The target is the lysozyme inhibitor LprI-like N-terminal domain-containing protein from Moraxellaceae.

Target sequence: MKKLLLGLGLAAVCLTAHADNCDHTRNSLDAIHCSNIIYQKADKELNTVYKQLTKKLSVANKKTLRSGQLRWIKQRDQACTMNSVDMGEVIDSACLLDQTTSRTNWLNDRLRECTTVGCMASKLDD

Starting minibinder: MTLRSLESIILHIIVKAKANGYSEEFIFKEVRKLAPRFGMSEEEVVEIAKELLREYEESQAEQ

In silico complex, binder last:
Amino acid sequence: MKKLLLGLGLAAVCLTAHADNCDHTRNSLDAIHCSNIIYQKADKELNTVYKQLTKKLSVANKKTLRSGQLRWIKQRDQACTMNSVDMGEVIDSACLLDQTTSRTNWLNDRLRECTTVGCMASKLDD
Amino acid sequence: MTLRSLESIILHIIVKAKANGYSEEFIFKEVRKLAPRFGMSEEEVVEIAKELLREYEESQAEQ
């Protein structure tokens, strides 16, 4: 008897309740599923921080940031996918989460600079 | 975070193989290819794949 089903009724039978509570995964399958859900939220936050940073930049610095962001997206997707002749594209969602979180932290550092000491154009070229 | 990445890839291989009607032997053949990338033996990778496949099949039977 599943413990979660006793308290929540029909909606709790849906796997969304397990997916929304990712603080305490029970096995490898749950952990992988949660990585995908957390990645989707992390990607949204990445785009939010990117837009906030862009608003603080000169026209020239916006171009530099955009070019680097597009390059970074391609690098992330290439690093986190594998191609198999027989299987096609195979995705590593844990890789996507880690790469996206790291880039978001980098963007937040740049945004903090712009809102405190001033934007550091030389740091945007990464 | 090598182990989490390996498990994520293996799960995706399992899901795709089941969707396309590929055998368990085919799954293990594909996952063995991962061993050099992760610095593991083929036997270690296949053991992980067997456990994930068991967990996956159990989750599907409960639906």

All structures and binding outcomes here are computer predictions, not measurements.

## Mutant 1: H12I

H12I, in helix 1 of the binder, makes predicted binding weaker than in the starting design. The replacement trades a polar ring for a branched hydrocarbon. Neither version can be placed reliably on the target, so there are no contacts to explain the difference. The starting design is retained.

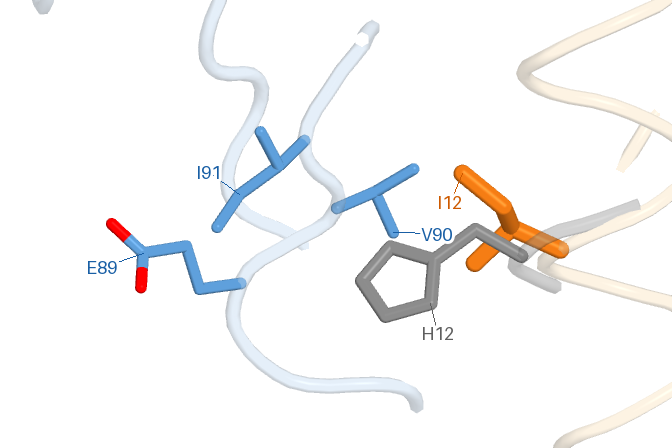
H12I near target Glu89, Val90 and Ile91, with the old side chain in gray, the new one in orange and target residues in blue. These views use one predicted model apiece and draw its polar contacts as dashes; the discussion ignores those that don't recur across predictions.

## Mutant 2: E55L

With E55L, in helix 3, predicted binding is stronger. The binder, previously without a dependable placement, now settles with its Leu55 against target Asn27, in a loop, and Leu29, in the adjoining helix. Leucine probably suits this spot because it can cover a hydrophobic neighbor without burying a charge, as glutamate would have to. This mutant becomes the best design so far.

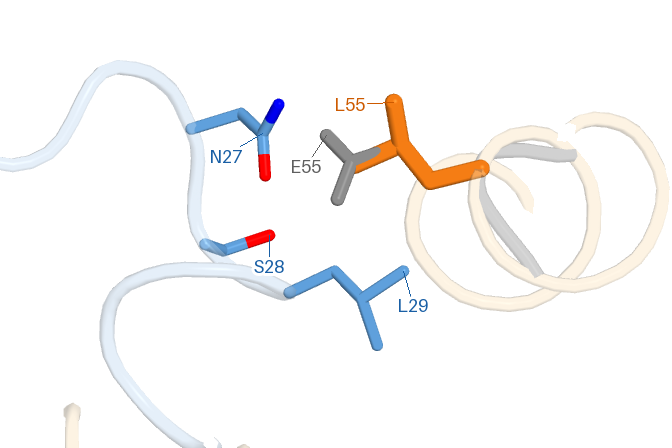
E55L beside target Asn27, Ser28 and Leu29, with the old binder overlaid on the new pose.

## Mutant 3: Y22K

Y22K, in the loop after helix 1, leaves predicted binding about the same. Binder Tyr22 rests against target Met87, whereas lysine finds no lasting partner. Elsewhere, binder Glu7 gains a hydrogen bond to target Ser28. The gain may offset the loss, or the tyrosine contact may simply matter little. The replacement is not kept.

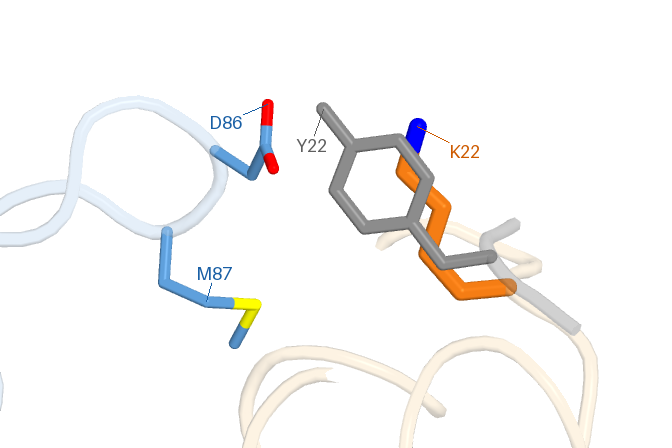
Y22K with target Asp86 and Met87.

## Mutant 4: E7Q and H12F

Two replacements in helix 1, E7Q and H12F, together make no clear difference to predicted binding. Glutamine touches target Ile32 as glutamate does. Phenylalanine preserves the contact of binder His12 with target Val90 and Ile91, but the hydrogen bond to the Ile91 backbone is gone. Binder Ile13 also meets target Met87, while binder Ile9 leaves target Val90. The effects of the two replacements cannot be separated, and neither is carried forward.

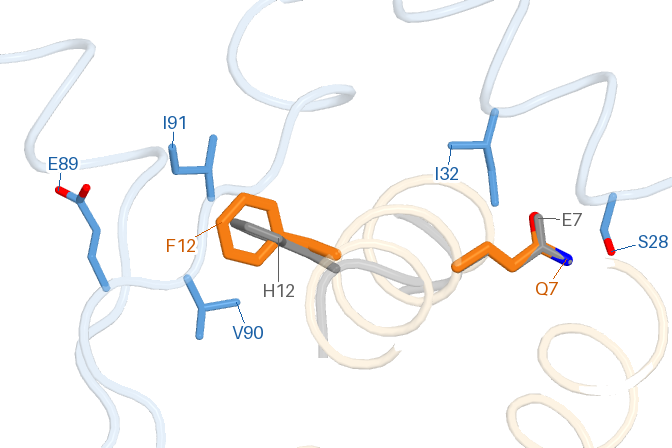
E7Q and H12F with target Ser28, Ile32, Glu89, Val90 and Ile91.

## Mutant 5: E30Q

After E30Q, in helix 2, predicted binding is essentially unchanged. Binder Glu30 hydrogen bonds to target Ser84 and touches Met87, but sits near the negative charge of target Asp86. Neutral glutamine keeps the Met87 contact, lies against Asp86 and hydrogen bonds to it instead of Ser84. Relief from repulsion and the change of partner may roughly cancel. The binder keeps Glu30.

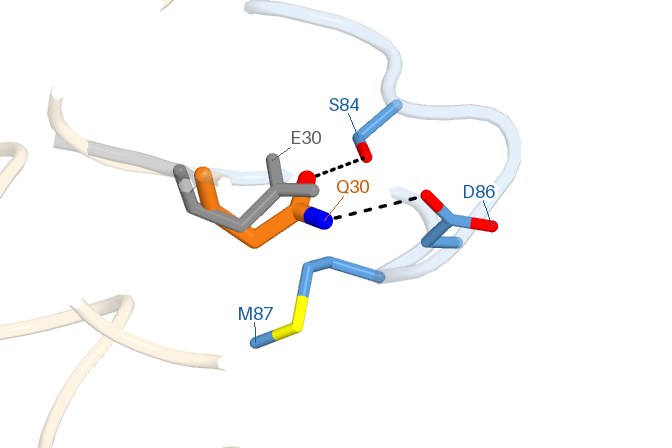
E30Q among target Ser84, Asp86 and Met87.

## Mutant 6: S59N

S59N, toward the end of helix 3, has little effect on predicted binding. Serine only grazes target Leu29, while the larger asparagine makes fuller contact, and binder Ser8 comes up against target Asp92. A small polar amide next to leucine apparently adds too little to matter, and the replacement is set aside.

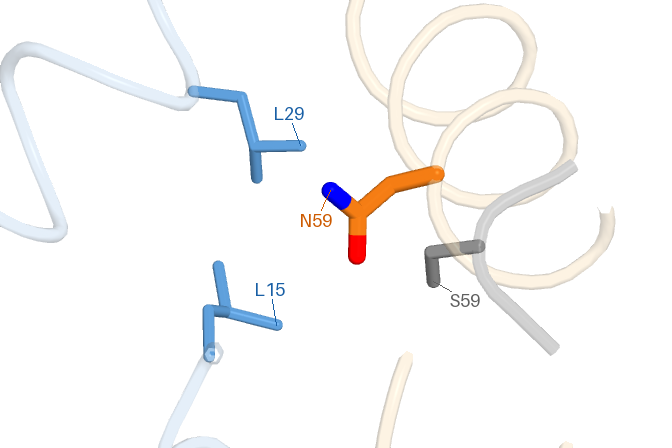
S59N with target Leu15 and Leu29.

## Mutant 7: S59E

S59E, at the same position, gives stronger predicted binding. Where serine just brushes target Leu29, glutamate lies along both Leu29 and His33 of the target helix and hydrogen bonds to the histidine. Since asparagine contacts Leu29 without benefit, reaching His33 is the likely source of the gain. It seems to outweigh the cost of bringing a negative charge near target Asp30. S59E joins E55L in the best design so far.

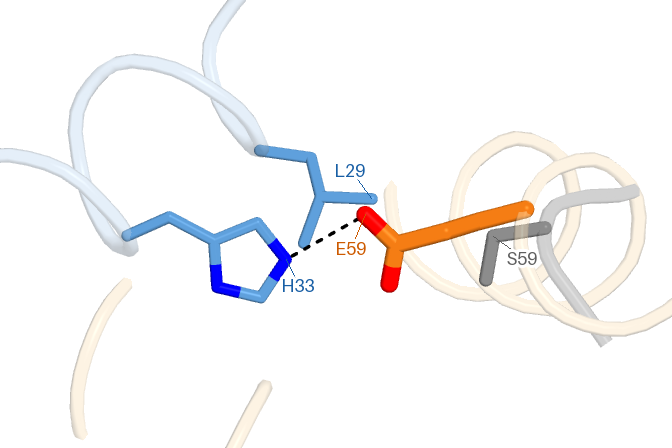
S59E beside target Leu29 and His33.

## Mutant 8: R4N

R4N, early in helix 1, weakens predicted binding. Binder Arg4 hydrogen bonds to target Ser35 and rests on Ala94, but the shorter asparagine loses the bond and hardly reaches the alanine. The whole binder shifts. Its Thr2, Leu3 and Ser8 gain packing against target Ile38, Ser35 and Ser93, respectively, while its Glu7, Ile9 and Leu11 leave target Ile32, Val90 and Leu29. The new contacts appear to be poor compensation for uncovering those hydrophobic side chains, and Arg4 stays in the binder.

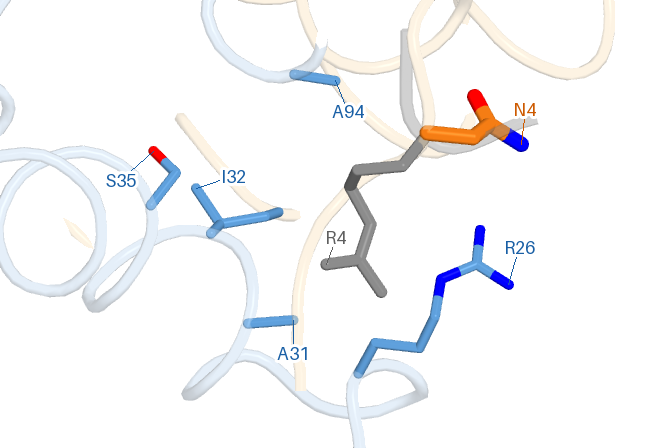
R4N with target Arg26, Ala31, Ile32, Ser35 and Ala94.

## Mutant 9: R4F and I13Y

When R4F and I13Y are made together in helix 1, predicted binding is weaker. Phenylalanine spreads over target Ala31, Ile32, Ser35 and Ala94 but cannot make arginine's hydrogen bond to Ser35. Tyrosine touches target Met87 and Val90, as isoleucine does. Binder Tyr22 loses target Met87, and binder Glu7 gains a hydrogen bond to target Ser28. Either the missing polar group at position 4 or crowding near position 13 could be responsible. Both replacements are dropped.

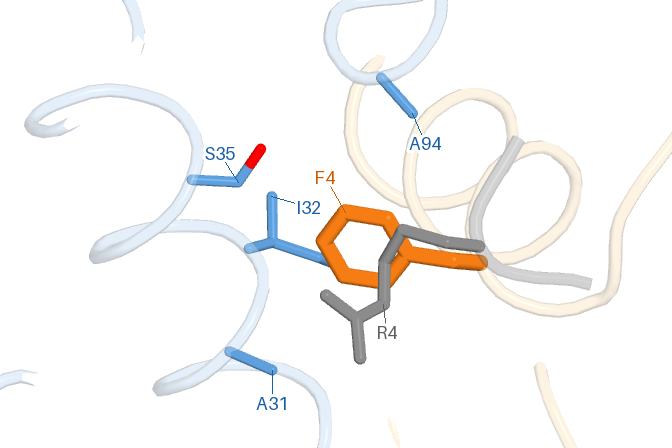
R4F with target Ala31, Ile32, Ser35 and Ala94.

## Mutant 10: L34R

The helix 2 replacement L34R leads to weaker predicted binding. Binder Leu34 sits against Met82 on a target strand, whereas arginine only skims target Met82, Ser84 and Val90. Binder Tyr22 again parts from target Met87, and binder Glu7 bonds to target Ser28. A flexible, charged side chain is probably a poor substitute for leucine on this largely nonpolar surface. The leucine is retained.

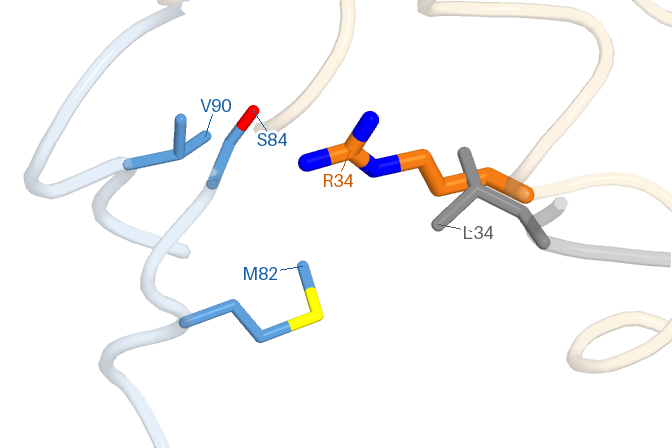
L34R near target Met82, Ser84 and Val90.

## Mutant 11: L52A

With L52A, in helix 3, predicted binding is much weaker. Binder Leu52 nestles among Ser28, Leu29 and Ile32 of the target helix. Once it is trimmed to a methyl group, the binder no longer has a well-defined position on the target. This suggests that the leucine is a hydrophobic anchor, filling a space that alanine leaves empty. The mutant is discarded.

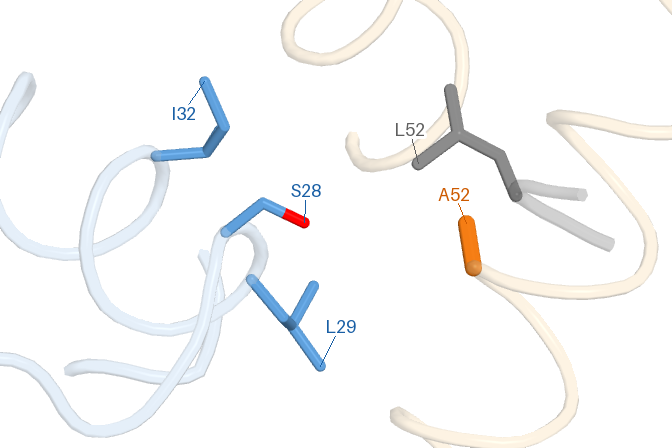
L52A with target Ser28, Leu29 and Ile32.

## Mutant 12: R4I

R4I, in helix 1, also results in weaker predicted binding. Isoleucine cannot supply arginine's hydrogen bond to target Ser35, and the mutant's placement is too uncertain to assign new contacts. Taken with the asparagine and phenylalanine mutants, this hints that position 4 benefits from length and a polar tip together. The best design so far keeps its arginine.

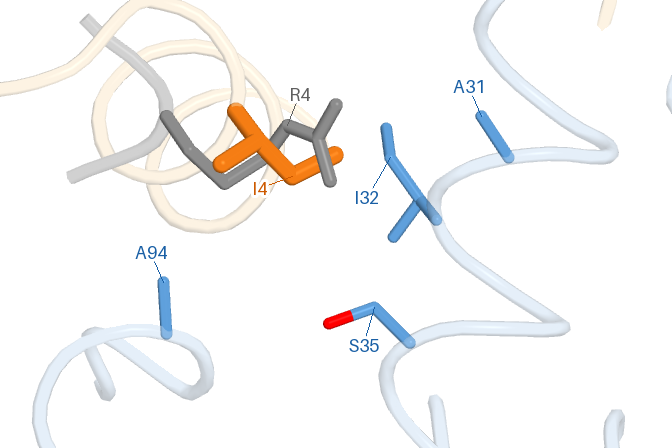
R4I near target Ala31, Ile32, Ser35 and Ala94.

## Mutant 13: F26W

F26W enlarges an aromatic side chain in helix 2, and predicted binding is weaker. Binder Phe26 covers Asp86 and Met87 in a target loop, but tryptophan holds on to Met87 alone. Neighboring contacts go too: binder Ile13 with target Val90, binder Tyr22 with target Met87, and the hydrogen bond from binder Glu30 to target Ser84. The larger ring probably disturbs the fit around the loop, and it is not adopted.

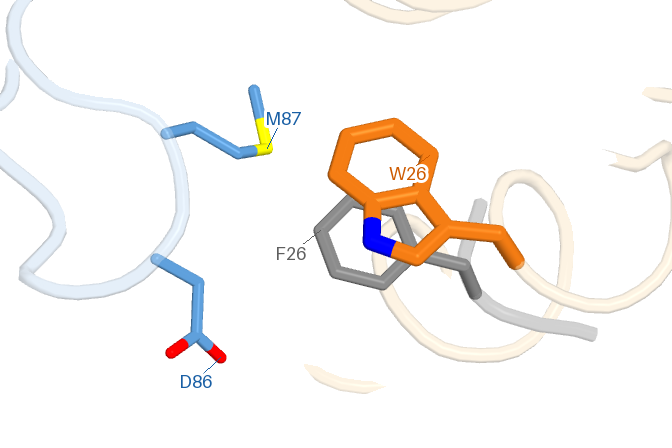
F26W beside target Asp86 and Met87.

## Mutant 14: H12D

H12D, in helix 1, strengthens predicted binding. Like histidine, aspartate contacts target Val90 and Ile91 and hydrogen bonds to the Ile91 backbone. Meanwhile, binder Ile9 loses target Val90, and binder Lys16 loses both its packing and its backbone hydrogen bond with target Met87. The contacts alone therefore do not explain the gain. One possibility is that a compact carboxylate is a better partner for the strand's backbone than histidine, a role that isoleucine and phenylalanine side chains cannot play. H12D is carried forward.

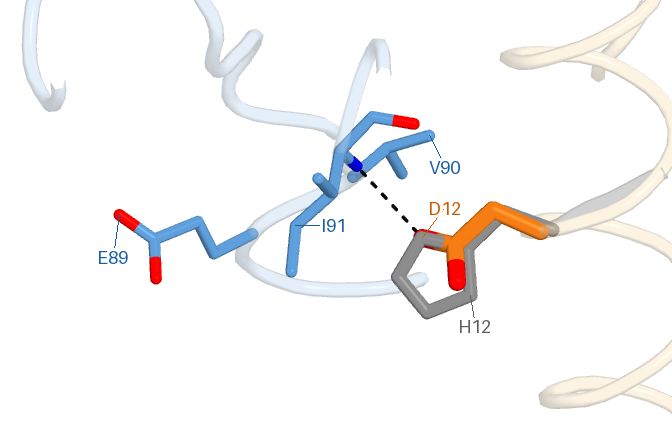
H12D with target Glu89, Val90 and Ile91.

## Mutant 15: L55Y

L55Y, in helix 3, makes predicted binding much weaker. Tyrosine still touches target Leu29 but gives up leucine's contact with target Asn27. The losses spread: binder Leu11 leaves target Leu29, binder Leu52 leaves target Ser28, and binder Ser8 no longer hydrogen bonds to target Ser93. The long, rigid side chain seems to fit badly enough to unsettle both helix 1 and helix 3. The binder keeps Leu55.

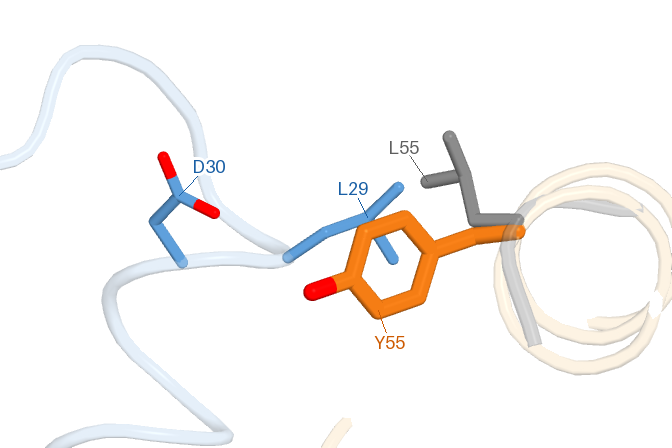
L55Y near target Leu29 and Asp30, with the old binder overlaid on the new pose.

## Mutant 16: E30Q

E30Q returns, now in a binder carrying S59E and H12D, and predicted binding again stays about level. As before, glutamine exchanges the hydrogen bond to target Ser84 for one to Asp86, and it lies against target Asp86 and Met87. Removing the close approach of two negative charges brings no clear benefit in either background, so the glutamate remains.

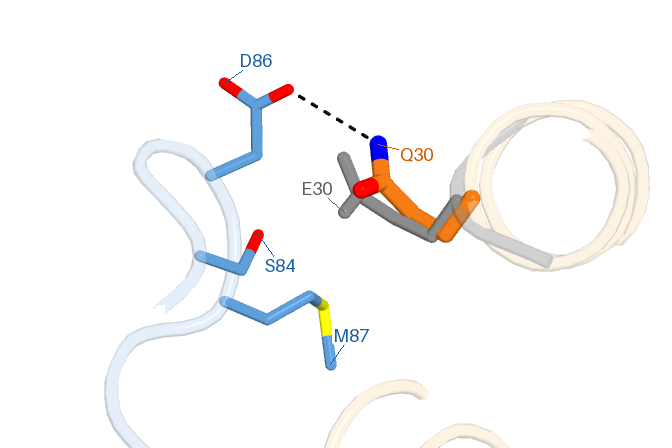
E30Q with target Ser84, Asp86 and Met87.

## Mutant 17: N20R

After N20R, at the end of helix 1, predicted binding is stronger. Binder Asn20 has no consistent contact with the target, whereas arginine hydrogen bonds to the backbone of target Met87. Its length presumably lets it offer a donor to a loop carbonyl that asparagine cannot reach, with no established contact sacrificed. N20R enters the best design so far.

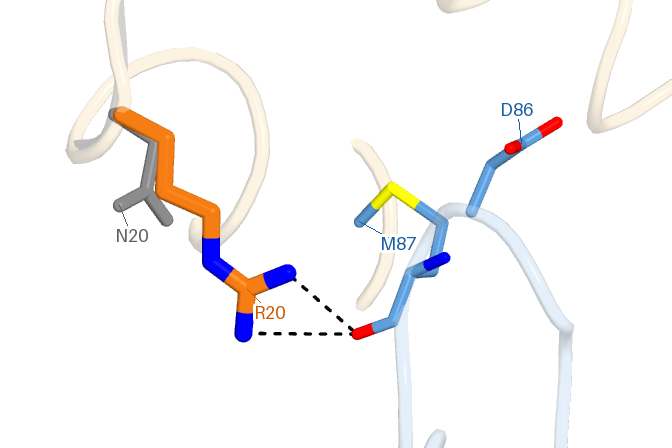
N20R beside target Asp86 and Met87.

## Mutant 18: I9L and L11F

The pair I9L and L11F, both in helix 1, yields stronger predicted binding. At position 9, leucine keeps isoleucine's contact with target Asp92 and touches target Val90 in place of Met82. At position 11, phenylalanine retains target Leu29 and Ile32 and extends to His33. Binder Ser8 also settles against target Asp92. Better coverage of the strand, the helix or both could account for the gain, but neither replacement is tested alone. Both are kept.

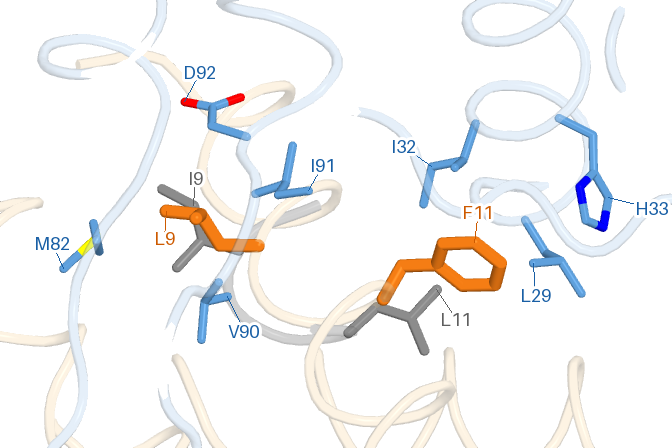
I9L and L11F with target Leu29, Ile32, His33, Met82, Val90, Ile91 and Asp92.

## Mutant 19: L55N

L55N puts a polar amide into helix 3, and predicted binding is weaker. Asparagine keeps leucine's contact with target Leu29 but not with Asn27. Binder Leu52 also slips off target Leu29, although binder Glu7 gains a hydrogen bond to target Ser28. With glutamate, tyrosine and asparagine all behind leucine, position 55 appears to need both nonpolar character and moderate size. The replacement is not kept.

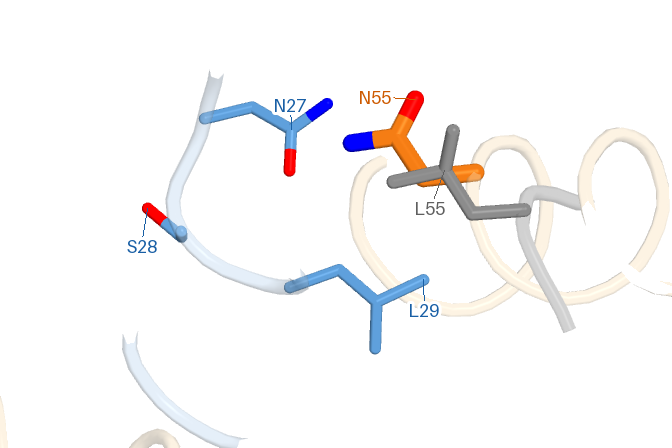
L55N with target Asn27, Ser28 and Leu29.

## The resulting design

The best design overall is mutant 18, which carries I9L, L11F, H12D, N20R, E55L and S59E. Its predicted binding is much stronger than that of the starting design, and its interface is modelled with confidence.

Final sequence: MTLRSLESLIFDIIVKAKARGYSEEFIFKEVRKLAPRFGMSEEEVVEIAKELLRLYEEEQAEQ

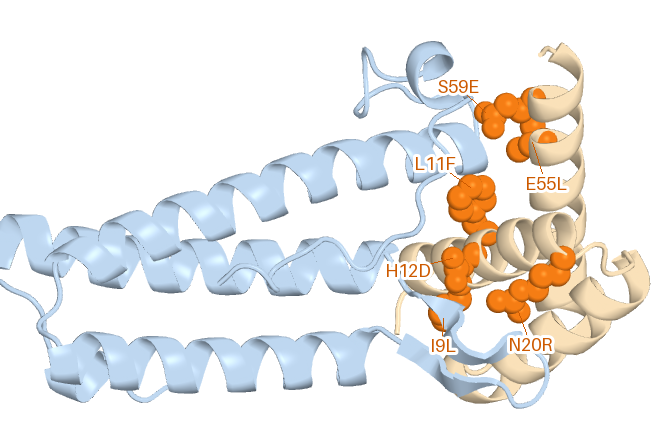
The whole final complex, with the target in pale blue, the binder in pale orange and side chains that differ from the start as orange spheres.

## What this target wants from a binder

The predictions favor well-fitted hydrophobic cover for the target helix around Leu29 and Ile32. Leucines at binder positions 52 and 55 have the clearest support, since the largest losses come from replacing them. Glutamate at binder position 59 adds a hydrogen bond to target His33. Binder Phe11 covers the same patch, though its benefit is seen only together with binder Leu9.

Along the target strands and loop from Met82 to Ile91, the predictions favor backbone hydrogen bonds combined with nonpolar packing. On the binder, that means aspartate at 12 for the backbone of target Ile91, arginine at 20 for the backbone of target Met87, phenylalanine at 26 against the loop, and leucine at 34 against target Met82. Arginine is also preferred at binder position 4, although in the final complex it touches target Ala94 without the earlier bond to Ser35, so the reason is uncertain. Binder positions 22 and 30 tolerate lysine and glutamine, respectively, without gain.

The predictions argue against shrinking the binder's anchor at 52, placing polar or charged side chains at 34 or 55, and adding bulky rings such as tryptophan at 26 or tyrosine at 55. They favor preserving those fitted hydrophobic contacts while lengthening side chains that scarcely reach the target, as at 20 and 59, where a hydrogen-bonding partner lies within range.